Engineer: The site is a patch of aliphatic and aromatic side chains on a bacterial response regulator receiver protein, bordered by a strand and polar loops. How does a nanobody cover the greasy parts while satisfying the polar groups among them?

The target sequence is MKEKTILLVEDSEDDVFFFQRALNRKGAKYPVQVAMDGDEAVNYLSGKGAFSDRTRHPLPDLIFLDIQMPRMNGHEVLRWIREQPELRTIPVVILSTSSQPIDIQRANAAGGNAYLLKTSNSEKFGTILDHTLYFWLEANQRLA

The starting nanobody is EVQLVESGGGLVQAGGSLRLSCVASGISIGMHLLAWYRQPPGNERDWVATIAGGDTAYADSVKGRFTVSRDNAKNTLYLQMNSLEPEDTATYYCWDTSVDIWGQGTLVTVSS

Co-folded model of the target and the binder:
């Protein structure tokens, strides 16, 4: 089976570390590529510059996107993804600390596939991520 | 207070149908990753089905017989179970993966 790749778009080094640690607690088997802001995410997904080597930086099968990035609003990145014919079908899971209905509605309107509430509990977050990965990368054949 | 409450379980003969409901209160489930699990007597919880947006996935043992769906206006997750078999006997739980909340479960017993 072709190896699946995850892209995490997250501007906080601590949150990137926490995400990776939560996955490692569950024995995650998928490589995680990281983009530290919206511009880097766009460059990664466009295959520009350092990301043109698709052996080292494959297009992801699943994107986790922090919607609250300061330099480029995550909603803007999401809309851009949905406008690109070659990327528009990649599932995008929104990460946020907000459970406010307006924030969830904005994520939905921009084309998000799911919304996950960030938690500081590494074990719980790992469980959430493990099921999310299973659903999008293993069980949901539409992604393959 | 955030709660998920399952209902619709009961006793049914093999070949029959049941529809399970999972009503959410205190949260909106519209963008959430929602799952059904089941726990057969004396066993661990097994994954049954998951829905997120327009995407669904099913365990092999239930494909073609079970359908997961949701009604965002009623804030309710559903599991339509057709062609039930005795091995489908279990307590069925809904899980809102997005916020890591489980329901209390509803018992389904399928008799031969």
């Amino acid at each position: 089976m072709k190896e699946k790749t995850i892209l995490l778009v997250e501007d906080s080094e601590d949150d990137v570390f926490f995400f990776q640690r939560a996955l490692n607690r569950k024995g995650a088997k998928y490589p995680v590529q990281v983009a530290m802001d919206g511009d880097e995410a766009v460059n990664y997904l466009s295959g520009k510059g350092a990301f043109s080597d698709r052996t080292r930086h494959p297009l992801p099968d699943l994107i986790f996107l922090d919607i609250q990035m300061p330099r480029m609003n995550g909603h803007e990145v999401l809309r851009w993804i949905r406008e690109q014919p070659e990327l528009r079908t990649i599932p995008v899971v929104i990460l946020s600390t907000s459970s406010q209905p307006i924030d969830i509605q904005r994520a939905n309107a921009a084309g998000g596939n799911a919304y996950l509430l960030k938690t500081s509990n590494s074990e719980k977050f790992g469980t959430i991520l493990d099921h999310t990965l299973y659903f999008w990368l293993e069980a949901n054949q539409r992604l393959a | 207070e955030v709660q998920l409450v399952e209902s619709g379980g009961g006793l049914v003969q093999a070949g029959g149908s049941l529809r399970l409901s999972c009503v959410a209160s205190g949260i909106s489930i519209g963008m959430h990753l929602l799952a059904w699990y089941r726990q057969p007597p004396g066993n661990e919880r097994d994954w049954v089905a998951t829905i997120a947006g327009g995407d669904t996935a099913y365990a092999d043992s239930v494909k073609g017989r079970f359908t997961v769906s949701r009604d965002n206006a009623k804030n309710t997750l559903y599991l339509q179970m057709n062609s039930l078999e005795p091995e489908d006997t279990a307590t069925y739980y809904c899980w809102d993966t997005s916020v890591d909340i489980w329901g209390q479960g509803t018992l389904v017993t399928v008799s031969s």

Analyst: The structures and binding changes here are computed predictions, not observations. Numbering runs sequentially along each chain, without an antibody scheme. Initially, the binder's CDR1 and CDR3 meet the target's strand around Tyr115, while CDR2 and the framework cover the helix bearing His131 and Phe135. Each trial is compared with the baseline, the best design so far.

Engineer: Aspartate 55 to glutamate, in CDR2: good idea or bad idea for binding?

Analyst: Bad idea; predicted binding drops. Asp55 rests on the target's Phe135 and Trp136 and forms a salt bridge with Arg142. Glutamate touches the same residues without the bridge, so its extra methylene may place the charge awkwardly.

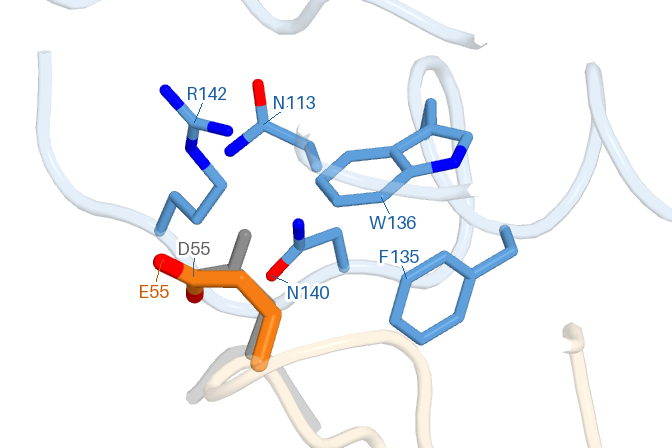
Aspartate 55 to glutamate near the target's Phe135, Trp136 and Arg142, with the old side chain gray, the new one orange and target residues blue. Only one of the repeated predictions is pictured each time, with dashes for its possible hydrogen bonds; a bond that most other predictions lack is treated as absent in the text.

Engineer: Would you order threonine 50 to isoleucine, alanine 52 to valine and serine 98 to valine together?

Analyst: No, predicted binding is far worse. In CDR2, Thr50 hydrogen-bonds to the target's His131 and Ala52 lies against Phe135 and Trp136. In CDR3, Ser98 bonds to the target's backbone at Tyr115 and Leu117. Lost hydroxyls or added bulk could matter, but the variant has no reliable modelled placement to inspect.

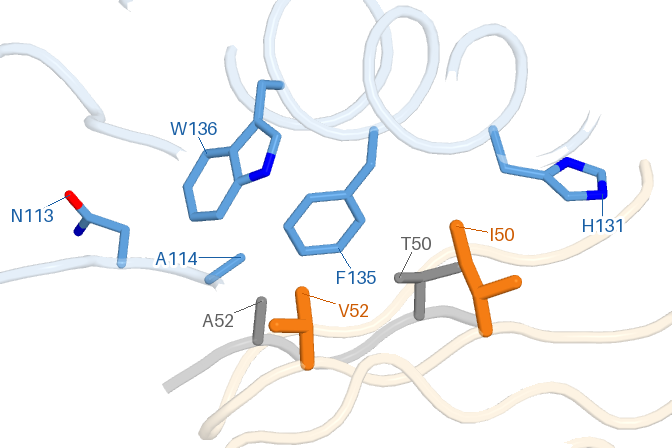
Alanine 52 to valine and threonine 50 to isoleucine, with the target's His131, Phe135 and Trp136.

Engineer: Better or worse after glycine 53 to threonine, aspartate 55 to leucine and serine 98 to tyrosine?

Analyst: Much worse, by prediction. Thr53 in CDR2 gains hydrogen bonds to the target's Asn113, but Leu55 gives up Phe135 and the salt bridge. Tyr98 lies along the target's strand without serine's hydrogen bonds. No single replacement can be blamed.

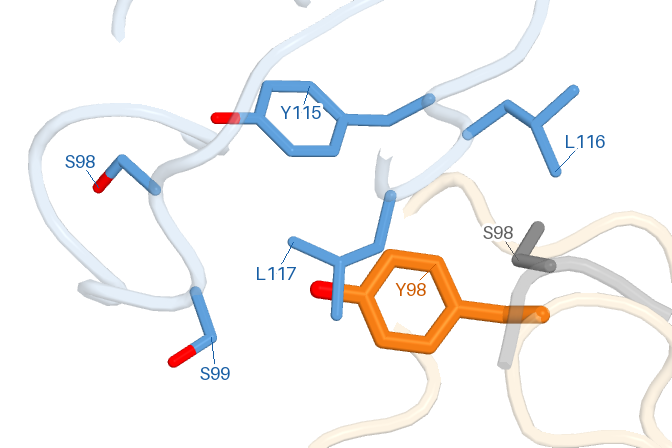
Serine 98 to tyrosine beside the target's Tyr115, Leu116 and Leu117.

Engineer: Is aspartate 55 to arginine a good idea?

Analyst: Neither good nor bad; predicted binding holds steady, so the baseline stays. Arginine leaves aspartate's partners and hydrogen-bonds to the target's Gln141. The binder's Gly54 and Thr56 gain backbone bonds to the target's Ala144 and Arg142, which may compensate.

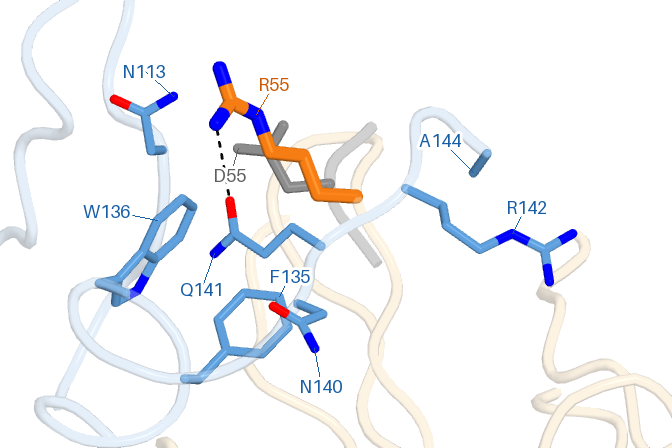
Aspartate 55 to arginine near the target's Gln141, Arg142 and Ala144.

Engineer: I'm considering ordering leucine 33 to methionine, glycine 53 to serine and threonine 97 to valine. How does that compare?

Analyst: Better; predicted binding improves, and this becomes the baseline. Met33 in CDR1 keeps the target's Thr132 and Phe135 but releases His131. Val97 in CDR3 keeps His131 and releases Ile128, which the binder's Trp95 picks up. Ser53, like glycine, only grazes the target's Asn113, while Asp55 gains a hydrogen bond to Asn140. Flexible methionine and nonpolar valine may suit this hydrophobic face, though the credit belongs to the set.

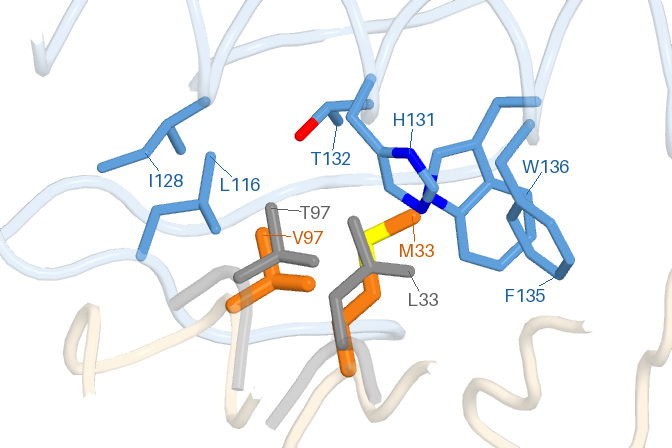
Leucine 33 to methionine and threonine 97 to valine, with the target's Ile128, His131, Thr132 and Phe135.

Engineer: Would it bind better or worse after tryptophan 95 to glycine?

Analyst: Far worse, the prediction says. This CDR3 indole covers the target's Ile128 and His131, whereas glycine holds no lasting contact. The framework's Trp47 also loses His131. Removing the ring probably leaves a gap against the helix and loosens the loop.

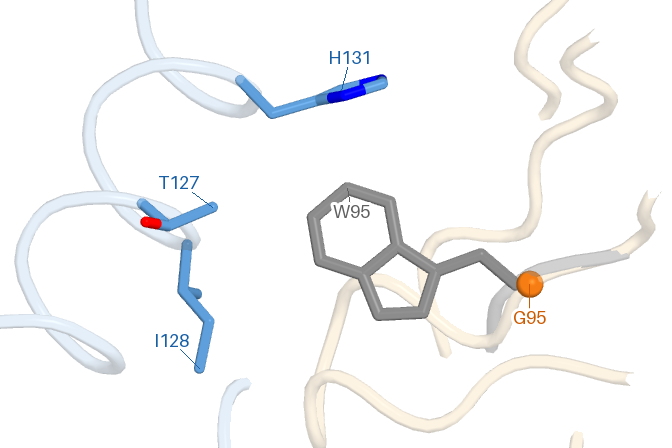
Tryptophan 95 to glycine facing the target's Thr127, Ile128 and His131.

Engineer: Alanine 35 to proline, aspartate 55 to asparagine and aspartate 100 to tyrosine: good or bad?

Analyst: Bad; computed affinity falls. Pro35, at the end of CDR1, meets the target's His131 more fully, and Tyr100 in CDR3 extends from Ile128 to Lys124 and Thr127. But Asn55 loses the Arg142 bridge and the Asn140 hydrogen bond, and the binder's Trp95 loses Ile128. Proline also removes a backbone NH, which might disturb the fold. These effects aren't separated here.

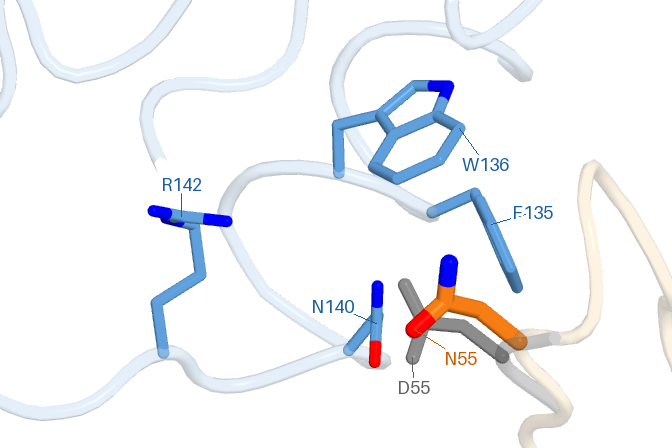
Aspartate 55 to asparagine near the target's Phe135, Trp136, Asn140 and Arg142.

Engineer: Should I order glycine 30 to leucine?

Analyst: Predicted binding improves, so it is carried into the baseline. Gly30 in CDR1 has no stable contact, while leucine reaches the target's Ile104 and Gln105. The binder's Met33 also gains the target's Ala114. Leucine probably buries more nonpolar surface, extending the patch already covered by its neighbor Met31.

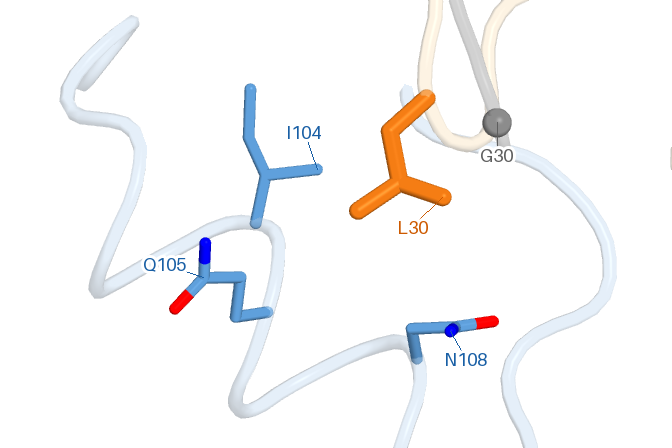
Glycine 30 to leucine beside the target's Ile104, Gln105 and Asn108.

Engineer: Better or worse with serine 53 to arginine, threonine 56 to glutamate and serine 98 to arginine?

Analyst: Far worse in the prediction. Arg53 adds hydrogen bonds to the target's Asn108, Gly112 and Asn113, and Glu56 stays peripheral in CDR2. Arg98 still bonds to the backbone of the target's Tyr115 but loses the pairing with Leu117, while the binder's Val99 and Asp100 lose their contacts. Disturbance of CDR3 may outweigh the gains in CDR2.

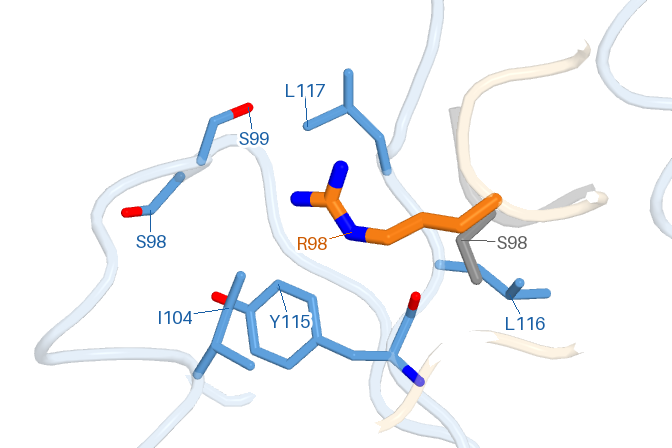
Serine 98 to arginine beside the target's Tyr115, Leu116 and Leu117.

Engineer: Histidine 32 to asparagine, threonine 50 to tryptophan and alanine 52 to serine: a good idea?

Analyst: A bad one; predicted binding drops sharply. Position 32 in CDR1 only brushes the target either way, and Ser52 adds a bond to the target's Asn113 backbone. Trp50 touches the helix but loses the His131 hydrogen bond. The binder's Met33, Trp47 and Trp95 each lose a helix contact, suggesting crowding, though tryptophan isn't tested alone.

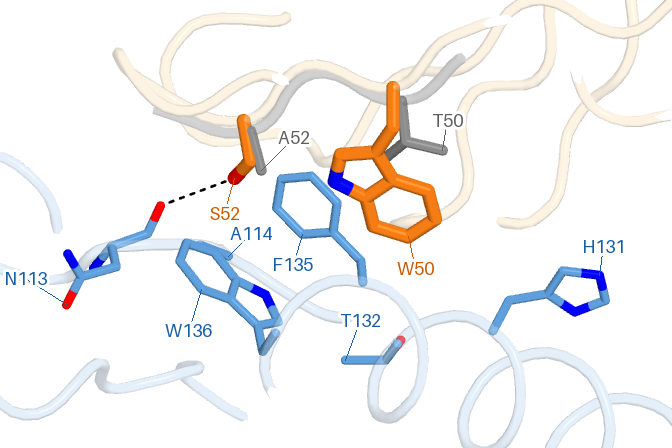
Alanine 52 to serine and threonine 50 to tryptophan, with the target's Asn113, His131 and Phe135.

Engineer: Is aspartate 55 to serine, with alanine 57 to proline and valine 97 to arginine, worth ordering?

Analyst: No, it is expected to bind far worse. In the baseline, Asp55 and Ala57 in CDR2 flank the target's Phe135, and Val97 sits on Ile128 and His131. Proline could strain the backbone and arginine could bury a charge, but without a trustworthy modelled complex these remain guesses.

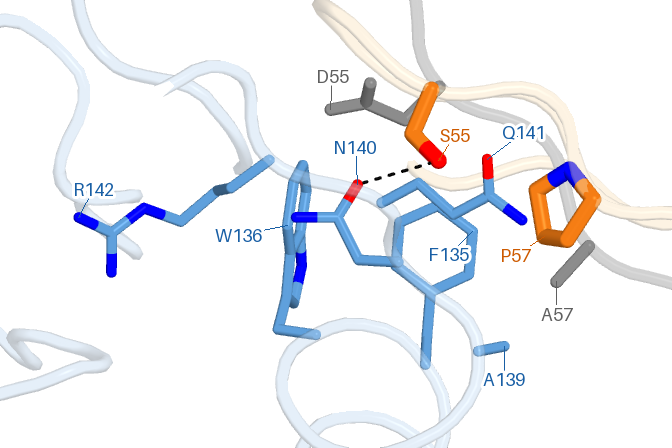
Aspartate 55 to serine and alanine 57 to proline, with the target's Phe135, Ala139 and Arg142.

Engineer: How does it fare after threonine 50 to phenylalanine, serine 53 to valine and threonine 56 to valine?

Analyst: Worse, as predicted binding goes. Phe50 trades the target's His131, hydrogen bond included, for Tyr134, and the binder's Trp47 loses His131 too. Val53 gains a backbone bond to the target's Asn113, while Val56 stays marginal. This hints again that position 50 suits something small and polar.

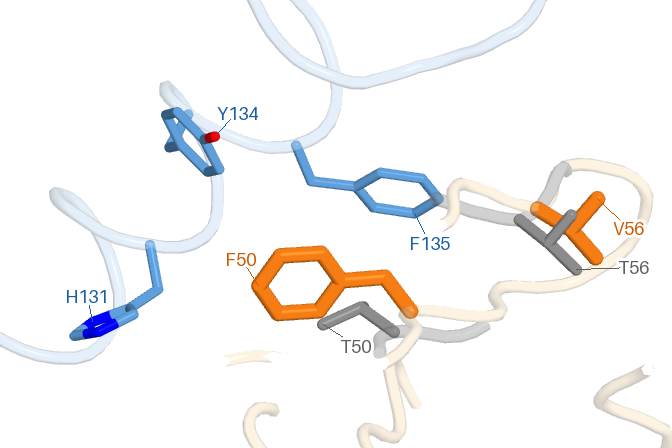
Threonine 50 to phenylalanine and threonine 56 to valine, with the target's His131, Tyr134 and Phe135.

Engineer: Serine 98 to leucine by itself: good or bad?

Analyst: Bad; modelled binding drops. Leucine touches the target's Tyr115 and Leu117 but loses serine's hydrogen bonds to their backbone. The binder's Leu30 also slips off the target's Ile104, and a new salt bridge from Asp100 to the target's Lys124 doesn't make up the difference. Serine's small size and hydroxyl probably let CDR3 pair closely with the strand.

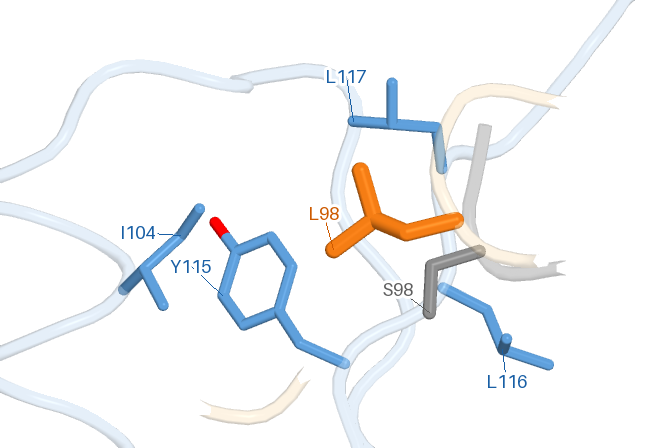
Serine 98 to leucine near the target's Ile104, Tyr115, Leu116 and Leu117.

Engineer: If I order threonine 56 to leucine, does it beat the baseline?

Analyst: Predicted binding is about the same, so it isn't kept. Both side chains merely skim the target's Phe135 and Asn140, leaving little surface to bury. A new bond from the binder's Ser53 to the target's Asn113 backbone brings no clear benefit.

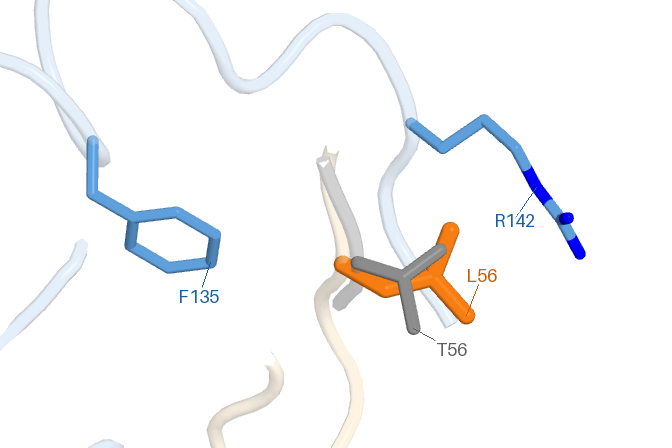
Threonine 56 to leucine near the target's Phe135 and Arg142.

Engineer: Better or worse after aspartate 55 to asparagine alone?

Analyst: Neither; the prediction is similar, and the baseline stays. Asparagine keeps the target's Phe135 and Trp136 while losing Asn140 and the Arg142 bridge. The bridge therefore looks dispensable, and its loss alone can't explain glutamate's drop. The earlier combination containing asparagine more likely suffers from Pro35 or Tyr100, although its baseline differs.

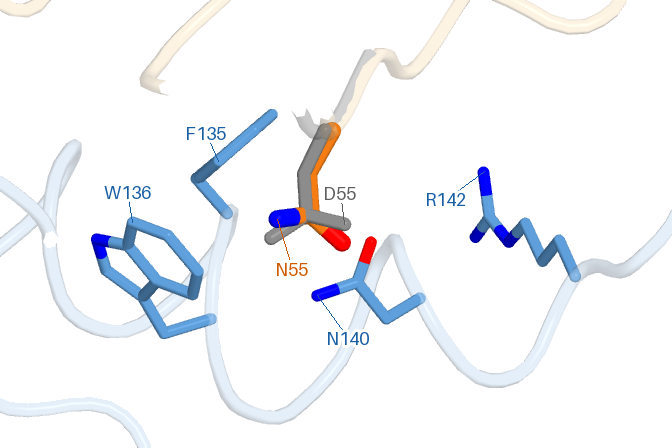
Aspartate 55 to asparagine, with the target's Phe135, Trp136, Asn140 and Arg142.

Engineer: Which design comes out best overall?

Analyst: The one carrying glycine 30 to leucine, leucine 33 to methionine, glycine 53 to serine and threonine 97 to valine. It is predicted to bind far better than the start, with a confidently modelled interface.

Its sequence is EVQLVESGGGLVQAGGSLRLSCVASGISILMHMLAWYRQPPGNERDWVATIASGDTAYADSVKGRFTVSRDNAKNTLYLQMNSLEPEDTATYYCWDVSVDIWGQGTLVTVSS

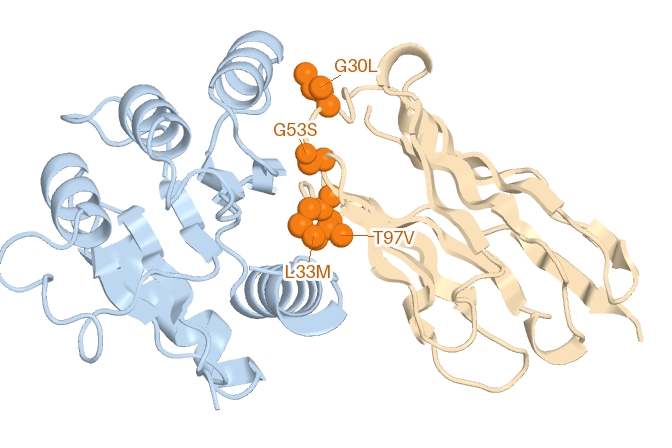
The whole final complex, with the target pale blue, the binder pale orange and side chains that differ from the start as orange spheres.

Engineer: So what does this target want from a binder?

Analyst: The predictions favor nonpolar coverage held in place by well-positioned hydrogen bonds. The clearest evidence is for the binder's Leu30 against the target's Ile104, a large aromatic Trp95 against Ile128 and His131, and a small, polar Ser98 along the Tyr115 to Leu117 backbone.

The binder's Met33, Ser53 and Val97 are favored as a group. Its Met31, Tyr37 and Trp47 make contacts but are never varied. Combined trials suggest keeping Thr50 for the target's His131 and small side chains at binder positions 52 and 57 around Phe135. Position 56 tolerates leucine, and position 55 tolerates asparagine or arginine but not glutamate.

The predictions argue against stripping away Trp95, enlarging position 98 and, less certainly, enlarging position 50. Extra hydrogen bonds at the rim are unlikely to pay if they come with lost contacts on the target's strand or central helix.